# Single-residue variants of a nanobody designed against DDB_G0287875

The target is the PH domain-containing protein DDB_G0287875 from Dictyostelium discoideum.

Target sequence, possibly a single domain of the protein: SKGKSGWLLRKRPGRYDKLYSVSKADKYLRLYENEDTDNDPLYELSLENSIIELKQDLHLQLTLGNSERYIFTHESESEIVSWAQELQATMN

Starting nanobody (VHH), numbered sequentially rather than by an antibody scheme: AVQLQASGGGFVQPGGSLRLSCAASGFTFSTRIMGWFRQAPGKEREFVSNIDDAGRDIDYADSVKGRFTISRDNSKNTVYLQMNSLRAEDTATYYCARYEWWDDAYDIWGQGTQVTVSS

All structures and binding changes described here are computational predictions, not laboratory measurements.

## 1. Variant D57→N

The binder is altered by D57→N in CDR2, and its predicted grip on the target is greatly loosened. In the starting design, which serves as the parent sequence, D57 forms a salt bridge with target R10 and lies against target Y43, to which it also hydrogen-bonds. With N57, the binder cannot be placed reliably on the target.

Asparagine has nearly the shape of aspartate but no charge, which suggests that the negative charge is what matters beside this arginine. D57 is retained.

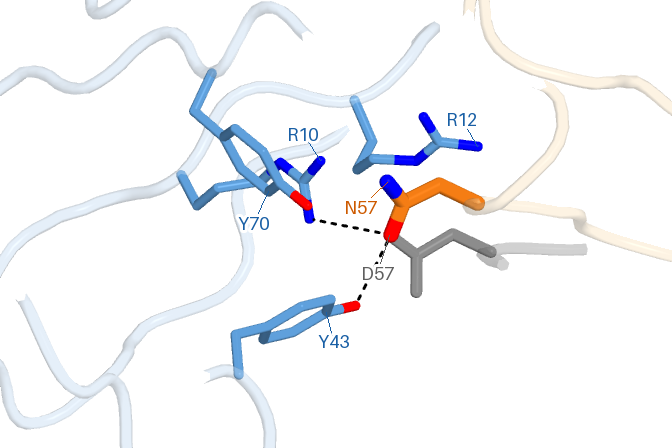
Close-up of D57→N, with the old side chain in gray, the new one in orange, and target R10, R12, Y43 and Y70 in blue. Each close-up shows one of several predicted models, with close polar atoms joined by dashes; the text goes by what most predictions agree on, which may be fewer bonds.

## 2. Variant N50→V

The N50→V variant is compared with the parent sequence, and its predicted binding is judged far worse. N50, in CDR2, makes a hydrogen bond to target R12, whereas the valine variant yields no dependable model of the complex.

The valine side chain cannot accept a hydrogen bond, so it probably leaves the charged end of the arginine facing a nonpolar surface. The parent sequence is unchanged.

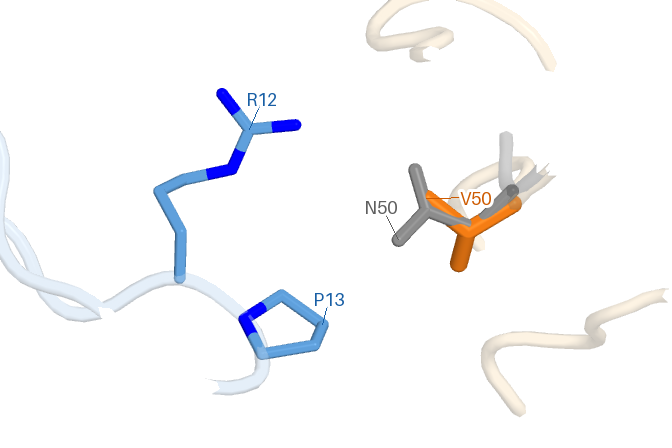
The N50→V replacement, shown with target R12 and P13.

## 3. Variant T31→S

Consider T31→S in CDR1, which is predicted to help binding. T31 hydrogen-bonds to target R69 through its backbone. S31 keeps that bond, rests against R69 and adds a hydrogen bond to the backbone of target S67. Elsewhere, binder D52 gains a salt bridge with target R10, while binder D53 and W101 settle against target E68 and K55, respectively.

Serine retains the hydroxyl of threonine without its methyl group, which may let the loop sit closer to the target strand. This variant becomes the parent sequence.

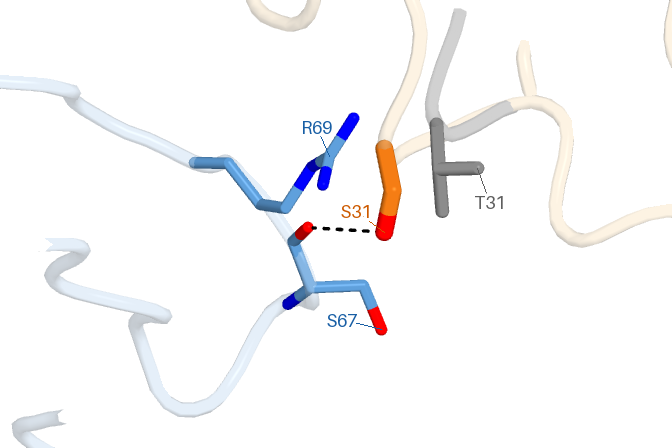
The T31→S replacement, shown with target S67 and R69.

## 4. Variant Y106→V

The modelled grip of the Y106→V variant is much looser than that of the parent sequence. Y106, in CDR3, only grazes target P13, yet with valine in its place no credible bound arrangement emerges.

So marginal a contact does not explain so large a loss. The aromatic ring may support the conformation of CDR3 in a way that a short, branched side chain cannot. The replacement is not kept.

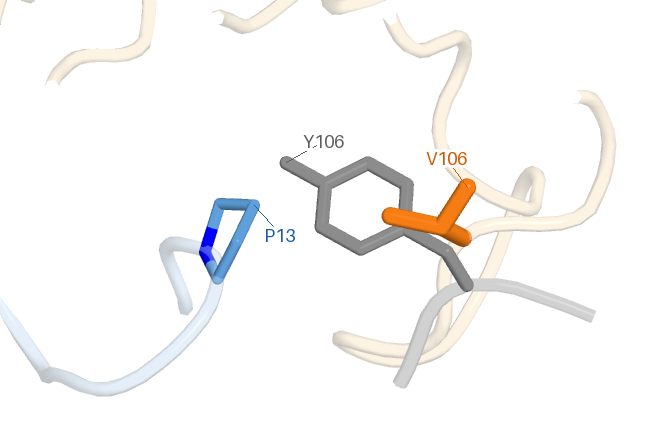
The Y106→V replacement, shown with target P13.

## 5. Variant Y106→W

For predicted binding to the target, Y106→W is essentially inconsequential. Tryptophan packs against target P13, which the tyrosine merely brushes, but the hydrogen bond between binder R56 and target Y70 disappears.

That tryptophan is tolerated where valine is not fits a need for an aromatic ring here, although fuller contact with the proline does not guarantee a gain. The parent sequence stays as it is.

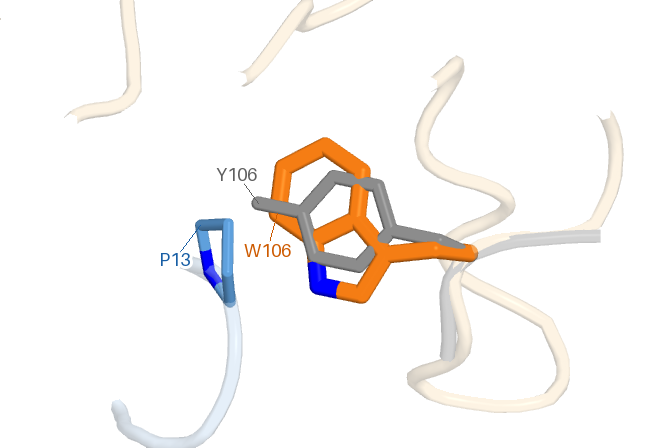
The Y106→W replacement, shown with target P13.

## 6. Variant R32→E

For R32→E in CDR1, computed binding is far lower. Binder R32 holds a positive charge near target R69, and glutamate turns that pairing into a salt bridge. However, the adjacent binder residue S31 loses both its backbone hydrogen bond to R69 and its packing there. Binder D52 also loses its salt bridge with target R10, and binder D53 comes near the like charge of target E68.

Some new packing appears, including binder S31 against target S67, but apparently too little to compensate. The new ion pair may draw the target arginine away from more valuable contacts. The variant is set aside.

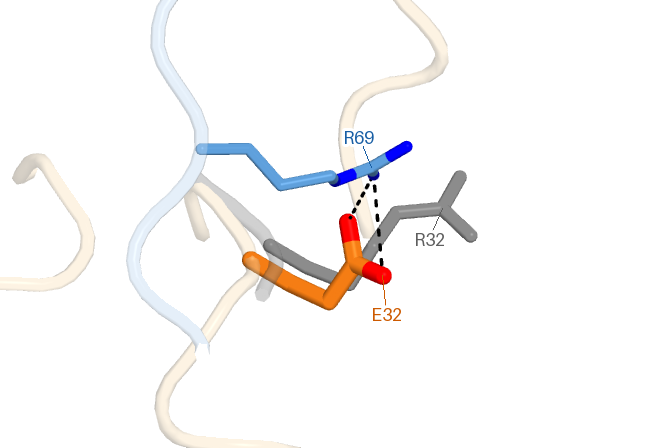
The R32→E replacement, shown with target R69.

## 7. Variant Y106→F

The binder is altered by Y106→F, and its predicted hold on the target is thereby tightened. F106 packs against target P13, in place of the glancing contact made by tyrosine. Binder D52 gains a hydrogen bond to target Y43, while binder R56 loses its bond to target Y70.

Removing the hydroxyl leaves a wholly nonpolar ring, a good partner for proline. Tryptophan also reaches P13 and gives up the same R56 bond without any benefit, so the advantage may lie in the more compact ring or in the added D52 bond. F106 joins S31 in the parent sequence.

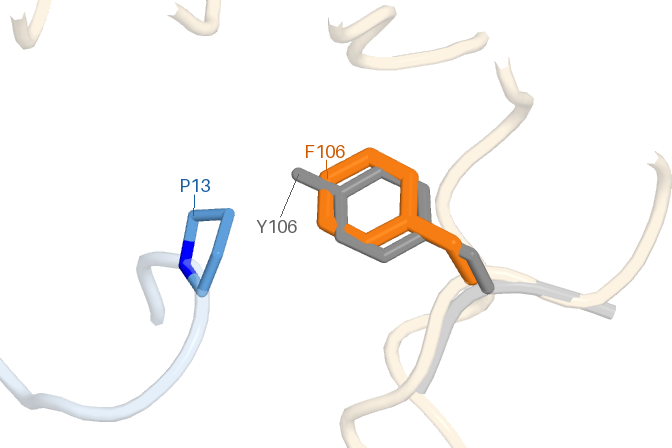
The Y106→F replacement, shown with target P13.

## 8. Variant A54→H

Assessed against the parent sequence, the A54→H variant is predicted to bind worse. A54, in CDR2, makes only faint contact with target E68 and Y70. Histidine leans on E68, and hydrogen bonds form from binder S30 to target S67 and from binder R56 to target Y70.

In exchange, binder D52 loses its bond to target Y43 and approaches the negative charge of E68. Binder D57 loses its backbone hydrogen bond to target R12, and binder F106 no longer packs against target P13. The larger side chain seems to gain local contact by shifting the rest of the interface. A54 is retained.

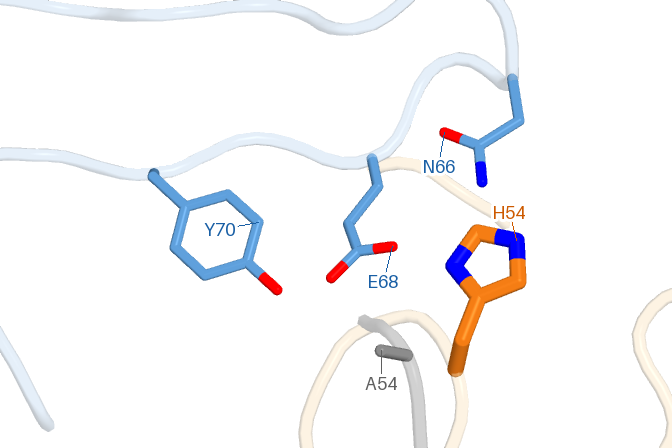
The A54→H replacement, shown with target N66, E68 and Y70.

## 9. Variant R32→E in the F106 background

Consider R32→E now that the parent sequence carries F106: it is predicted to hurt binding. E32 again replaces the like-charge pairing with a salt bridge to target R69. Binder R56 gains packing against target L42 and a hydrogen bond to its backbone, and binder D57 gains a salt bridge with target R15. Binder W101, however, loses its hydrogen bond to target Q61.

As in variant 6, binder S31 gives up its backbone bond and packing with R69. The penalty is smaller here, but the repeated loss suggests that these contacts are worth more than the salt bridge. The replacement is not carried forward.

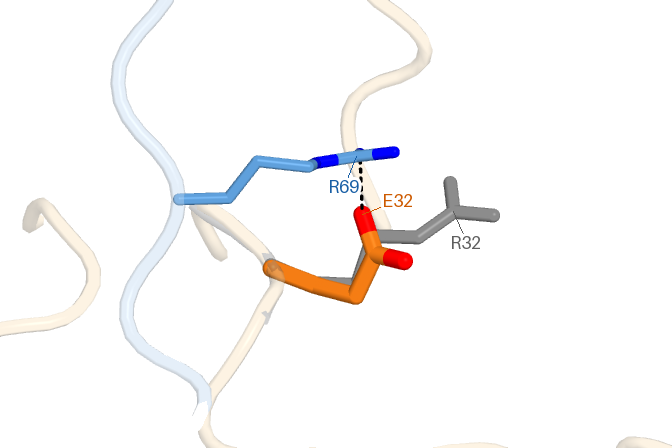
The R32→E replacement of variant 9, shown with target R69.

## 10. Variant N50→S

The grip of the N50→S variant is expected to be far looser than before. In the parent sequence, binder N50 hydrogen-bonds to target R12; with serine, the position of the binder on the target becomes uncertain.

Serine can form hydrogen bonds but is shorter than asparagine. Together with the valine result, this suggests that the site needs both the reach and the polarity of the amide. N50 stays.

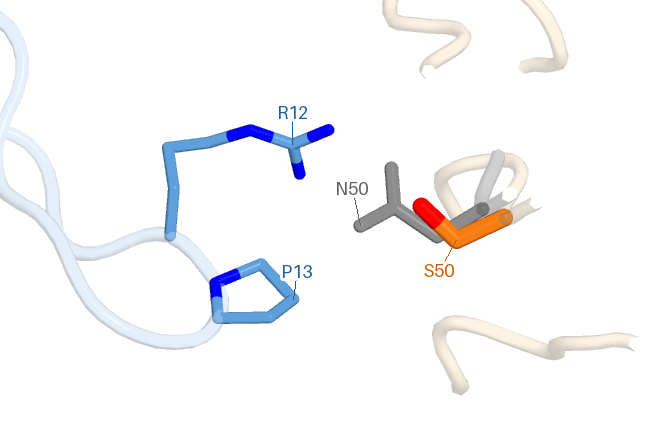
The N50→S replacement, shown with target R12 and P13.

## 11. Variant R32→F

For modelled binding to the target, R32→F is beneficial. Phenylalanine removes the positive charge beside target R69 and only skims that residue. Binder R56 gains a hydrogen bond to the backbone of target L42, although that bond also appears in variant 9 and so cannot ensure an improvement.

A plausible reading is that a neutral side chain relieves the repulsion while sparing the contacts of binder S31, which glutamate disrupts. F32 is carried into the parent sequence.

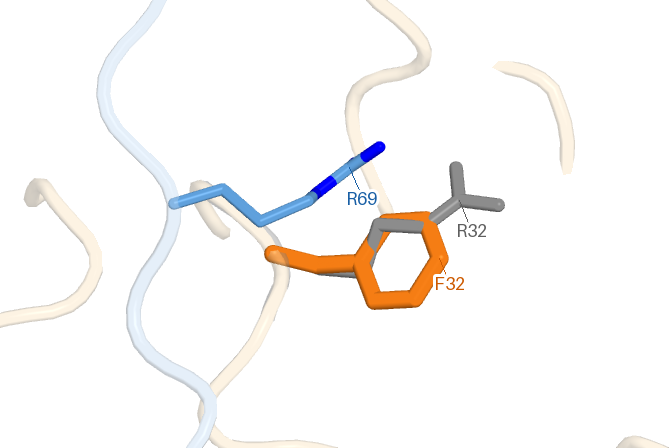
The R32→F replacement, shown with target R69.

## 12. Variant R56→M

For R56→M in CDR2, predicted binding is about steady. Arginine lies against target Y43 and hydrogen-bonds to the backbone of target L42, and methionine keeps only the contact with Y43.

A long, flexible side chain against the tyrosine ring therefore appears sufficient, with little net contribution from the charge or the hydrogen bond. The parent sequence keeps R56.

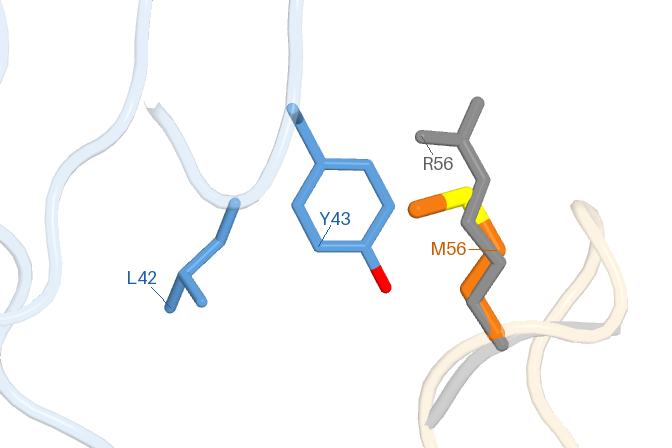
The R56→M replacement, shown with target L42 and Y43.

## 13. Variant Y99→Q

The binder is altered by Y99→Q in CDR3, which sharply loosens its computed grip. Y99 rests on target P13, while the glutamine variant has no well-defined binding mode from which to read contacts.

A flexible amide probably cannot replace the flat aromatic face that tyrosine offers the proline ring. Y99 is retained.

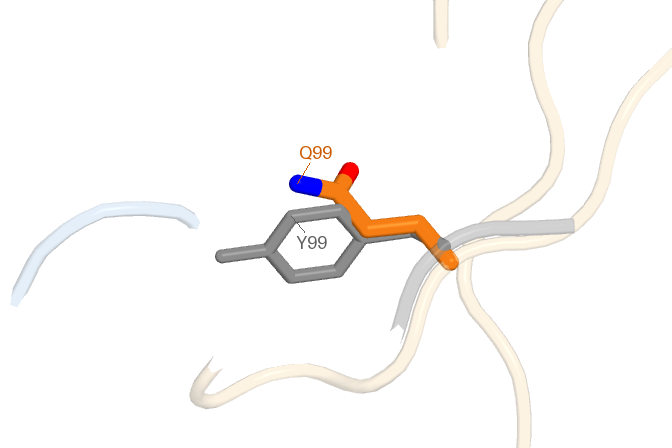
The Y99→Q replacement, with the old binder superimposed on the new pose and no target residue near enough to be drawn.

## 14. Variant W101→Y

The W101→Y variant is compared with the parent sequence, and its predicted binding is judged roughly equivalent. W101, in CDR3, packs against target K55, H59 and I71 and hydrogen-bonds to target Q61. Y101 keeps the I71 contact but otherwise meets target K11 and R69.

Meanwhile, binder W102 takes up packing against target H59 and I71, which may offset what the smaller ring gives up. The replacement is not adopted.

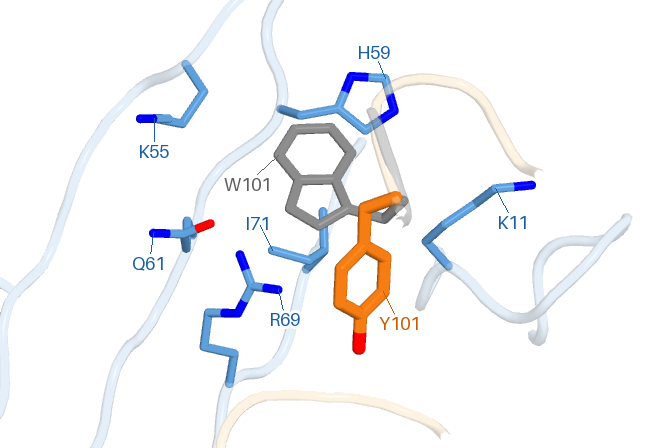
The W101→Y replacement, shown with target K11, K55, H59, Q61, R69 and I71.

## Final design

The best design is variant 11, which combines T31→S, R32→F and Y106→F. It is predicted to bind far better than the starting design, and its interface is modelled with confidence.

Final sequence: AVQLQASGGGFVQPGGSLRLSCAASGFTFSSFIMGWFRQAPGKEREFVSNIDDAGRDIDYADSVKGRFTISRDNSKNTVYLQMNSLRAEDTATYYCARYEWWDDAFDIWGQGTQVTVSS

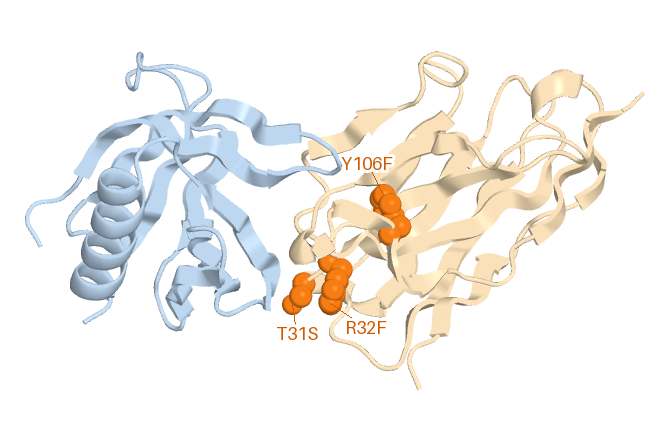
The whole final complex, with the target in pale blue, the binder in pale orange and the side chains that differ from the start as orange spheres.

## What the predictions favor

The predictions favor acidic and polar CDR2 side chains opposite the basic target stretch from R10 to R15. Binder D52, D57 and D59 form salt bridges with its arginines, binder N50 hydrogen-bonds to target R12, and D104 in CDR3 pairs with target K11. Within that stretch, target P13 is best met by nonpolar surfaces, supplied by binder I33, Y99 and F106. Phenylalanine is the best of the residues compared at position 106.

Along target N66 to R69, binder S30, S31 and D53 hydrogen-bond to the target backbone. Here the models prefer small residues at binder positions 31 and 54, and neutral phenylalanine over arginine or glutamate at 32. Binder positions 56 and 101 contribute packing and are more permissive, accepting methionine and tyrosine, respectively.

The predictions argue against neutralizing binder D57, exchanging the N50 amide for a shorter side chain, or removing the aromatic ring at 99 or 106. They also disfavor glutamate at 32 and histidine at 54, each of which gains an attractive local contact while established contacts elsewhere are lost.